# Designing a minibinder for a CheW domain

The target is a CheW domain protein from Natrialbaceae, and the sequence shown may be one domain of it.

Target sequence: MTSPVDRADPDPGPDAAADDGADAVDDDRLTVLTFSLASERYCVRTDAVASVLGLSETAPLEDADDPWNAGTVTVRGERVRVVDLPRVFAAERTRETAARIDDPMLLVIDETDETGAYYGWLVDGVDVTRTVRMADLESTRADTKHVDGRFVFEDGSAILLDETAIHG

The starting design is an 82-residue minibinder: GRSLKELLDELIAAIEEYDRTRDPAVLARVRRLAEELAERARYLQRRPNFISIEFADDPGAHLNVFLDDDGDASYLYKPARR

The predicted pose of the binder on its target:
Amino acid sequence: MTSPVDRADPDPGPDAAADDGADAVDDDRLTVLTFSLASERYCVRTDAVASVLGLSETAPLEDADDPWNAGTVTVRGERVRVVDLPRVFAAERTRETAARIDDPMLLVIDETDETGAYYGWLVDGVDVTRTVRMADLESTRADTKHVDGRFVFEDGSAILLDETAIHG
Amino acid sequence: GRSLKELLDELIAAIEEYDRTRDPAVLARVRRLAEELAERARYLQRRPNFISIEFADDPGAHLNVFLDDDGDASYLYKPARR
């Protein structure tokens, strides 16, 4: 006398919904580094960040003609092409926002340009890392392209950047 | 003395304990462990809210410790690139 084993089989439905083009082996959780651009708070996934360092004298970078190539700095023997992110975003928003960089930091992104230089984002301050869930990512109406959405925290929100889309 | 790996493990554990407890004594221990690690590693930068450390016996690896004025602490460890 053999009873069929009562299958407590998993719910088959979520498997199809989970395959939306993201890496299927990753869970829903993500660690991000939050930072500031003037009065706005942003974040980027920490896997994209190769290095973080503070800068002391940024006027030459801020005064460069091209915010997409504001200069080159050397970080631990590697060339870093500086992107003045506040100016890039101000130009895309077609607003005259005076970005003030109080605590200038360089976020070295784990991506190189055609010459082999890493991209580095000049930002106005770095906060802490946070663990978030992609299911909590909310849509945003921001006009800035290269944005994946925003996370809402008790103390405000942070706009998630798509680091691969920024550099084209 | 303790190895660099043991100091790193203690620092990470202290940061995680601070995230759970928000105990100022734990934050003070985070700062002391980061200072002790920096004496044995090559020190990249120190600011009030940011410490960056490179390890002499593992060049290219680095640890960033983030401390904010609201009492949050976190870290980012990047191993040496291959």

The site consists mostly of strands, including target A50 to G54 and V126 to T131. A target helix contributes T46 and D47, and its loops supply the charged R76, D103 and D110. All structures and binding effects here are computed predictions, not experimental observations.

Each trial mutates the baseline, the best design so far. Target residues are labelled as such, and all others belong to the binder.

## Around the binder's fourth strand

D72 rests against target V128, and L76 against target T46 and V49. What happens with D72→L and L76→H?

The variant ranks worse, and the starting design stays. No reliable binding arrangement emerges, so there are no new contacts to interpret and neither mutation can be singled out.

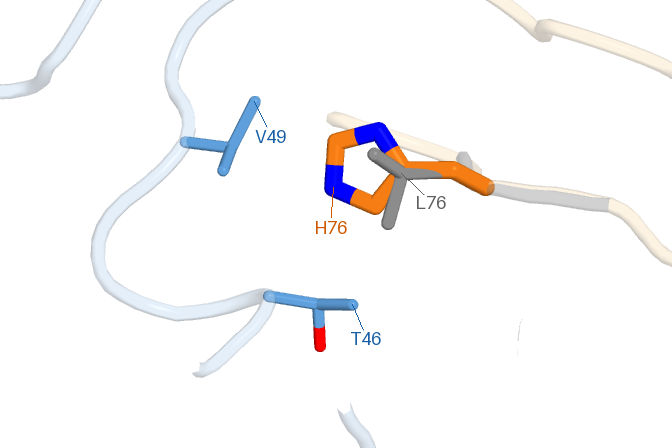
L76→H beside target T46 and V49, with the old side chain gray, the new one orange and target residues blue. Each close-up shows one of several predicted models, with close polar atoms joined by dashes; some don't hold up in repeat predictions, and the text doesn't count them.

E16, in the first helix, has no lasting contact with the target, while D68, in a loop, grazes target V128. What would you expect from E16→R and D68→G?

Predicted affinity increases, and both mutations enter the baseline. Neither new residue holds a contact, so the contacts leave the gain unexplained. Shedding negative charge may suit this acidic target, or glycine may ease the loop's turn.

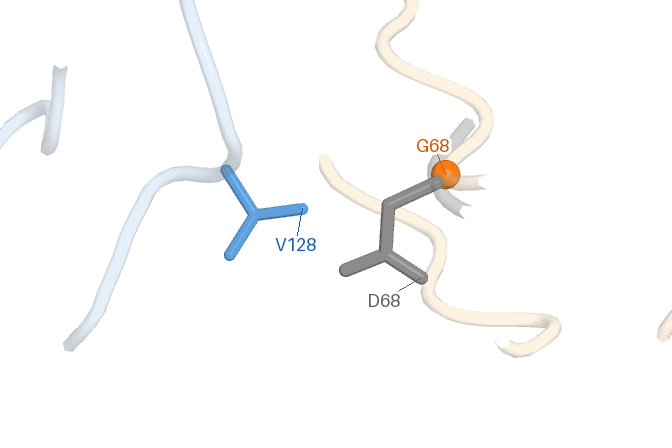
D68→G near target V128.

## Along the target's exposed backbone

R47, on the first strand, forms a salt bridge with target D103 and a hydrogen bond to the backbone of target L55. K78, on the fourth, bonds to the backbone of target T46 and V49. How do R47→Y and K78→V fare?

They come out behind in the prediction and are dropped. Y47 bonds to the backbone of target G54 and touches target M105, V78 rests on target A50, and N49 gains a bond to target D127. These contacts apparently cannot replace those of the long, positive side chains.

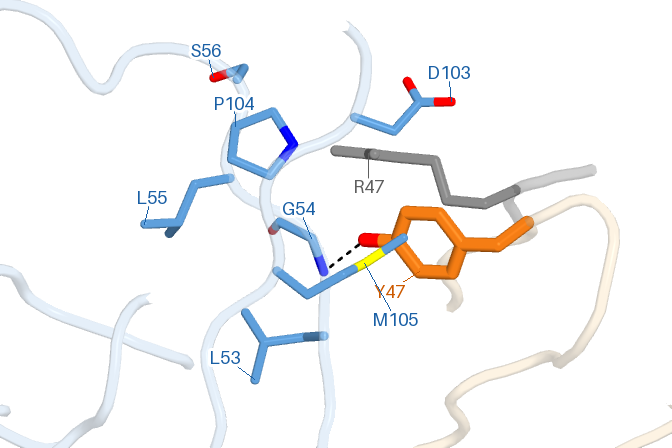
R47→Y among target G54, L55, D103 and M105.

Q45, on the first strand, hydrogen-bonds to the backbone of target G54, and H62, on the third, lies against target S51. What follows from Q45→L with H62→Y?

Predicted affinity decreases sharply, and the baseline stands. The binder cannot be placed with confidence. Leucine's side chain cannot make glutamine's hydrogen bond, and tyrosine may be too bulky at 62.

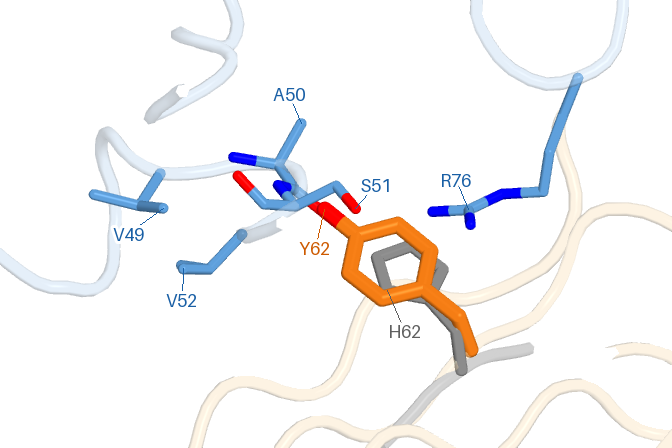
H62→Y near target A50, S51, V52 and R76.

E54, on the second strand, pairs with target R76, while N64, on the third, bonds to the backbone of target V52. Where do E54→D and N64→T leave the design?

It ranks about the same and is not adopted. D54 preserves the salt bridge. T64 only brushes target V52, but H62 picks up a bond to that backbone, which may compensate. K78 moves its backbone bonding to target D47.

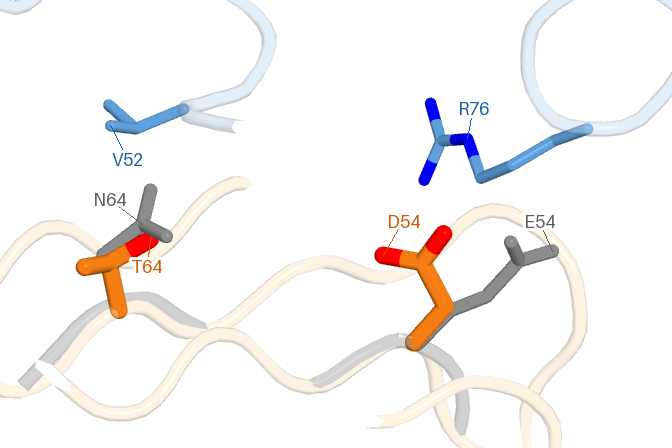
E54→D and N64→T with target V52 and R76.

Q45 holds target G54, and R47 reaches target L55 and D103. What if both change, through Q45→Y and R47→I?

This pair ranks far worse and is discarded. No dependable complex is predicted, plausibly because the first strand gives up its amide and a positive charge together, leaving the target's polar groups poorly matched.

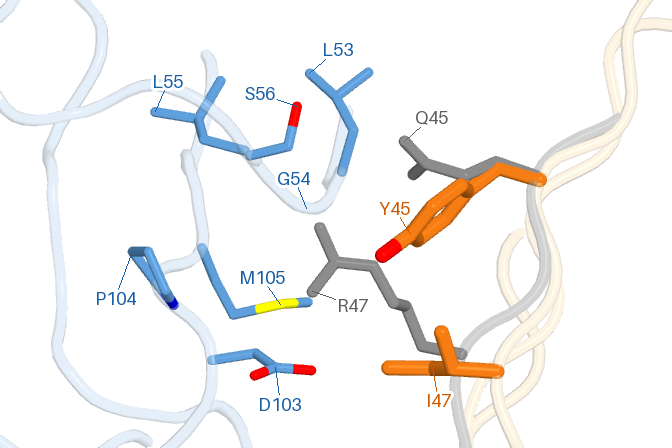
Q45→Y and R47→I near target L53, G54, L55 and D103.

R47 and E54 form salt bridges with target D103 and R76, respectively. What comes of R47→Y with E54→Q?

The variant falls far behind in the prediction, so neither is kept. Its position on the target is uncertain. Neutralizing both charges may explain why it fares worse than the earlier Y47 variant, which retained E54.

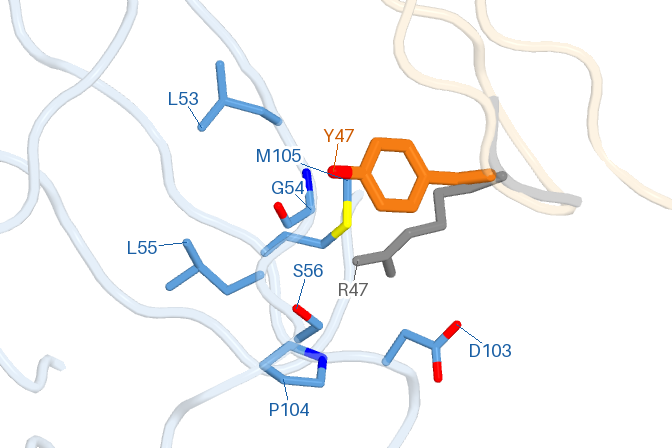
R47→Y beside target G54, L55, D103 and M105.

Take Q45, bonded to target G54, and L76, touching target T46 and V49. How does the prediction respond to Q45→Y and L76→N?

There is a large decrease in predicted affinity, and the baseline is unchanged. The binder finds no convincing placement. A ring may fit poorly at 45, although this trial alone cannot separate the two mutations.

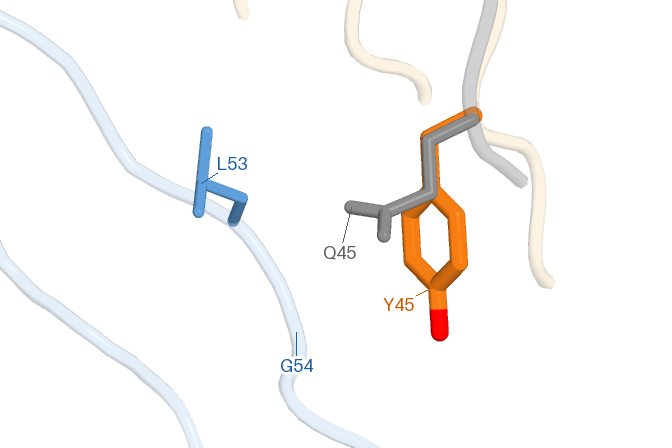
Q45→Y next to target L53 and G54.

N64 bonds to the backbone of target V52, whereas the terminal R82 has no stable partner. What about N64→I with R82→K?

The design ranks far worse and is set aside, with no trustworthy complex to inspect. Because R82→K is conservative, suspicion falls on isoleucine, which would leave a backbone polar group unpartnered, but that remains an inference.

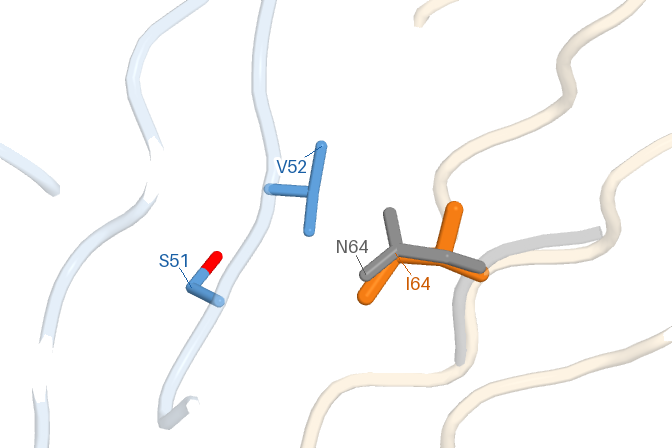
N64→I near target S51 and V52.

Q45 and N64 engage the same stretch of target backbone, at G54 and V52. What do Q45→Y and N64→V do together?

Predicted affinity decreases greatly, and both are dropped. The binding geometry is unresolved. Valine resembles the tolerated threonine in shape but lacks its hydroxyl, suggesting that polarity matters at 64, though Y45 could also account for the loss.

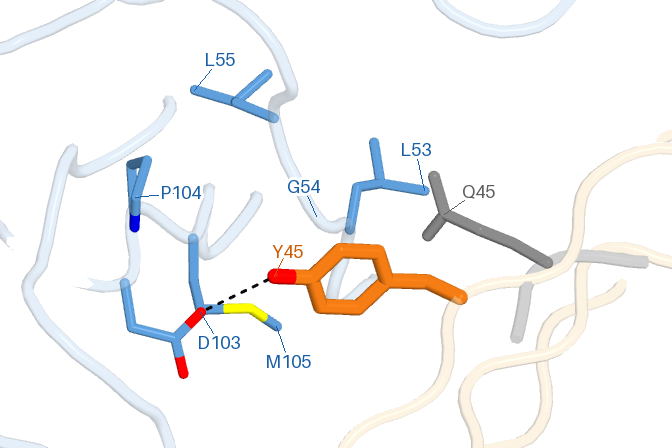
Q45→Y among target L53, G54, D103 and M105.

## The hydrophobic patch and its rim

F50, on the second strand, sits against target V52, L53 and M105, while R16 makes no regular contact. How would you rank F50→Y combined with the reversal R16→E?

It comes out far behind in the prediction, so R16 and F50 remain. No clear binding mode appears. Burying a hydroxyl among nonpolar side chains may be costly, and the restored negative charge could contribute.

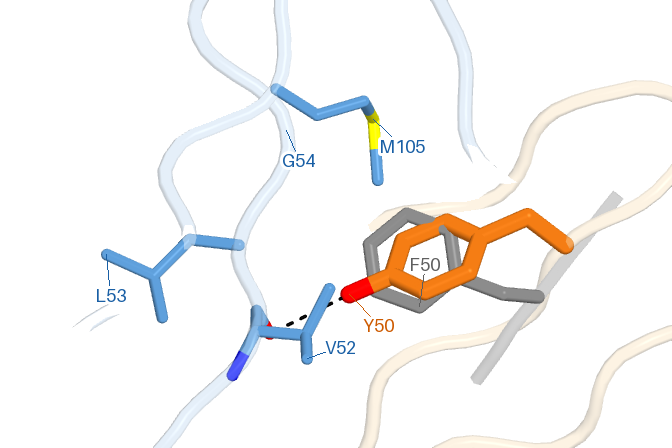
F50→Y with target V52, L53, G54 and M105.

Y43, on the first strand, has no persistent target contact, and Y75, on the fourth, just skims target T129. What is the effect of Y43→A and Y75→W?

The pair ranks far worse and is not retained. The complex becomes uncertain, which such sparse contacts do not explain. Perhaps these tyrosines support the binder's own sheet.

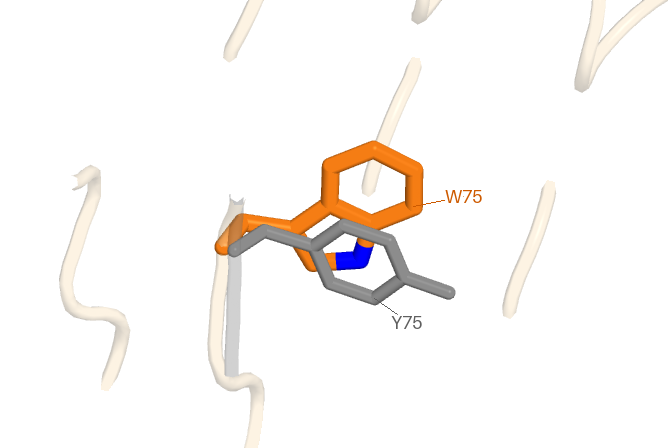
Y75→W, with no target residue near enough to draw.

F66, on the third strand, nestles among target L33, V52, V126, V128 and T129, while Y43 still lacks a steady partner. Where do Y43→E and F66→Y land?

They land far behind in the prediction, and the baseline holds. The binder has no reliable placement. This largely nonpolar surface may reject a hydroxyl, but Y43 is also lost, as in the preceding trial.

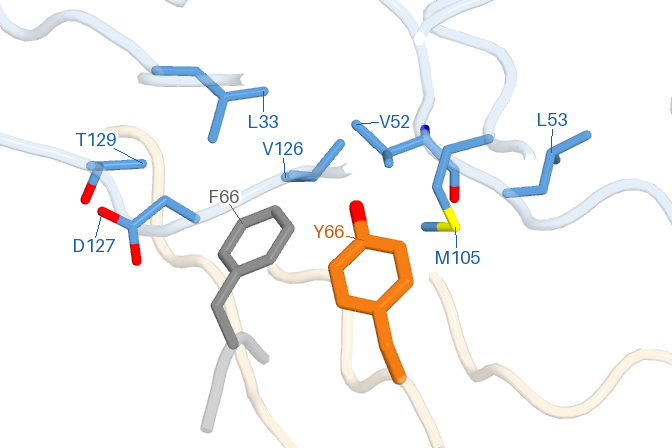
F66→Y among target L33, V52, V126 and T129.

F50 covers target V52, L53 and M105, and H62 touches target S51. What should F50→E and H62→Q do?

Predicted affinity decreases steeply, and neither is carried forward. No credible arrangement is found. A likely cost is putting a charge where a ring covered hydrophobic surface, with glutamine's share unknown.

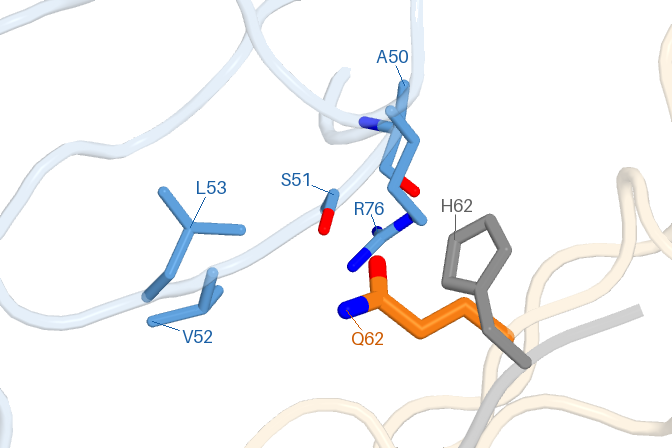
H62→Q near target A50, S51, V52 and R76.

## Around target G54 and R76

With Q45 bonded to target G54 and H62 against target S51, how do Q45→T and H62→F compare with the baseline?

They rank worse and are dropped. T45 still touches target G54 but loses the hydrogen bond, perhaps because it is too short. F62 contacts target S51 and R76, and Y43 reaches target L53, while K78 loses its bond to target V49. The extra packing seems insufficient to offset the losses.

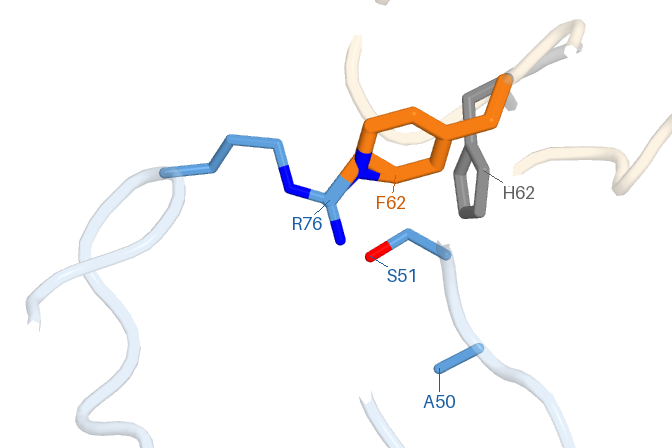
H62→F beside target A50, S51 and R76.

Return to Q45, bonded to target G54, and L76, resting on target T46 and V49. What happens with Q45→E and L76→N?

Predicted affinity increases greatly, and this becomes the baseline. The binder shifts on the target. E45 keeps a backbone bond to target G54, lies against target V52 and L53, and forms a salt bridge with target R76. N76 hydrogen-bonds to the backbone of target T46 and V49. Elsewhere, N49 and N64 gain bonds to target D127 and A50, respectively, and F50 reaches target V126 as F66 leaves target V126 and V128.

The earlier Q45→Y and L76→N variant differs from this one only at 45, so glutamate is strongly favored over tyrosine there, probably for its charge and slimmer shape. What N76 adds by itself is untested.

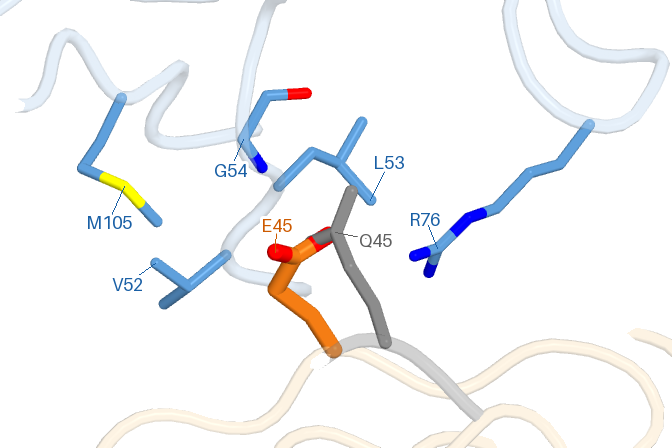
Q45→E with target V52, L53, G54, R76 and M105.

## The loop beside target T129

In this baseline, H62 still touches target S51, and the loop residue L67 has no consistent contact. What do you expect from H62→K and L67→R?

The variant comes out behind in the prediction and is not kept. The binder shifts, with K62 adding a salt bridge to target E78, and R67 touching target V128 and pairing backbones with target T129. D69 also engages target T129 and R130, but D70 and D72 lose their bonds to that stretch. The new pairing may be a poorer fit than the old.

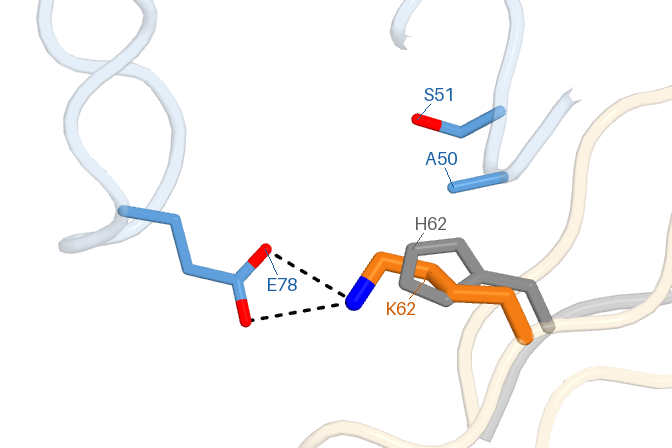
H62→K near target A50, S51 and E78.

Neither L67 nor D69 keeps a target contact in the baseline. How does L67→R fare alongside D69→A?

It ranks far worse, leaving the baseline in place. Both new residues pair backbones with target T129, and the binder shifts again. N49 and S52 lose their bonds to the backbone of target D127 and V52, respectively, suggesting that the loop's new grip comes at the expense of the wider interface.

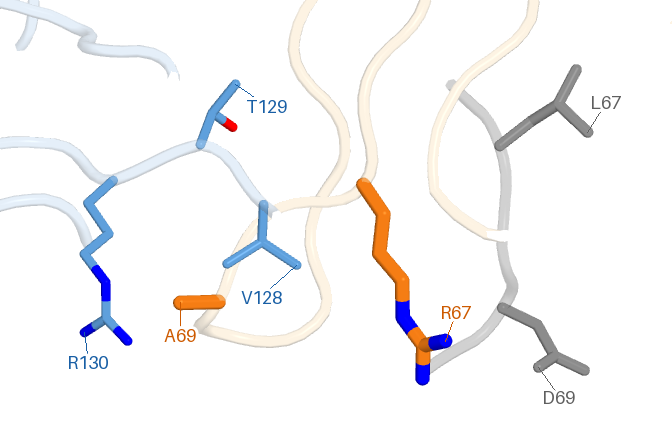
L67→R and D69→A with target V128, T129 and R130.

## The interface as a whole

The best design overall carries E16→R, Q45→E, D68→G and L76→N. It ranks far better than the start, and its interface is predicted with confidence.

Final sequence: GRSLKELLDELIAAIREYDRTRDPAVLARVRRLAEELAERARYLERRPNFISIEFADDPGAHLNVFLGDDGDASYNYKPARR

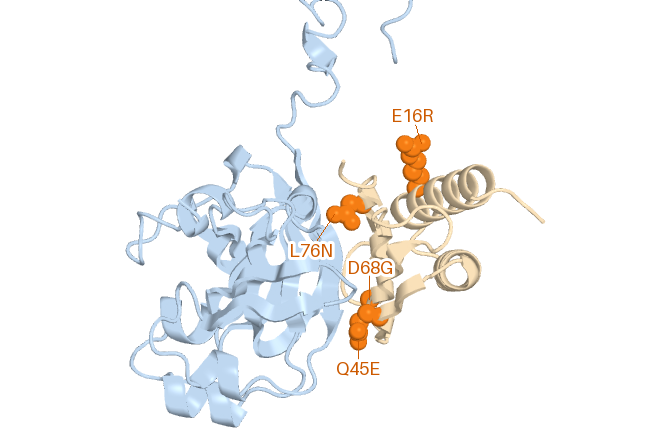
The final complex, with the target pale blue, the binder pale orange and side chains that differ from the start as orange spheres.

So what does this target want from a binder? Since mutations come in pairs, most preferences for single positions are inferred. The predictions favor a nonpolar aromatic center, with F50 on target V52, M105 and V126, and F66 on target L33, T46, V52 and T129.

Around that center they favor small polar residues that hydrogen-bond to exposed backbone: N49 to target V126 and D127, S52 to target V52, N64 to target A50, and N76 to target T46 and V49. D70 and D72 secure the loop along target T129 to T131. Complementary charges complete the rim, with E45 facing target R76, R47 facing target D103, and K78 and R81 facing target D110. Away from the contacts, R16 and G68 are favored as a pair.

The predictions disfavor variants that add a hydroxyl or charge to the central phenylalanines, put leucine, tyrosine or threonine at 45, neutralize R47, make position 64 nonpolar, or replace Y43 or H62. They also argue against gaining loop contacts, as the L67→R variants do, at the price of established backbone hydrogen bonds.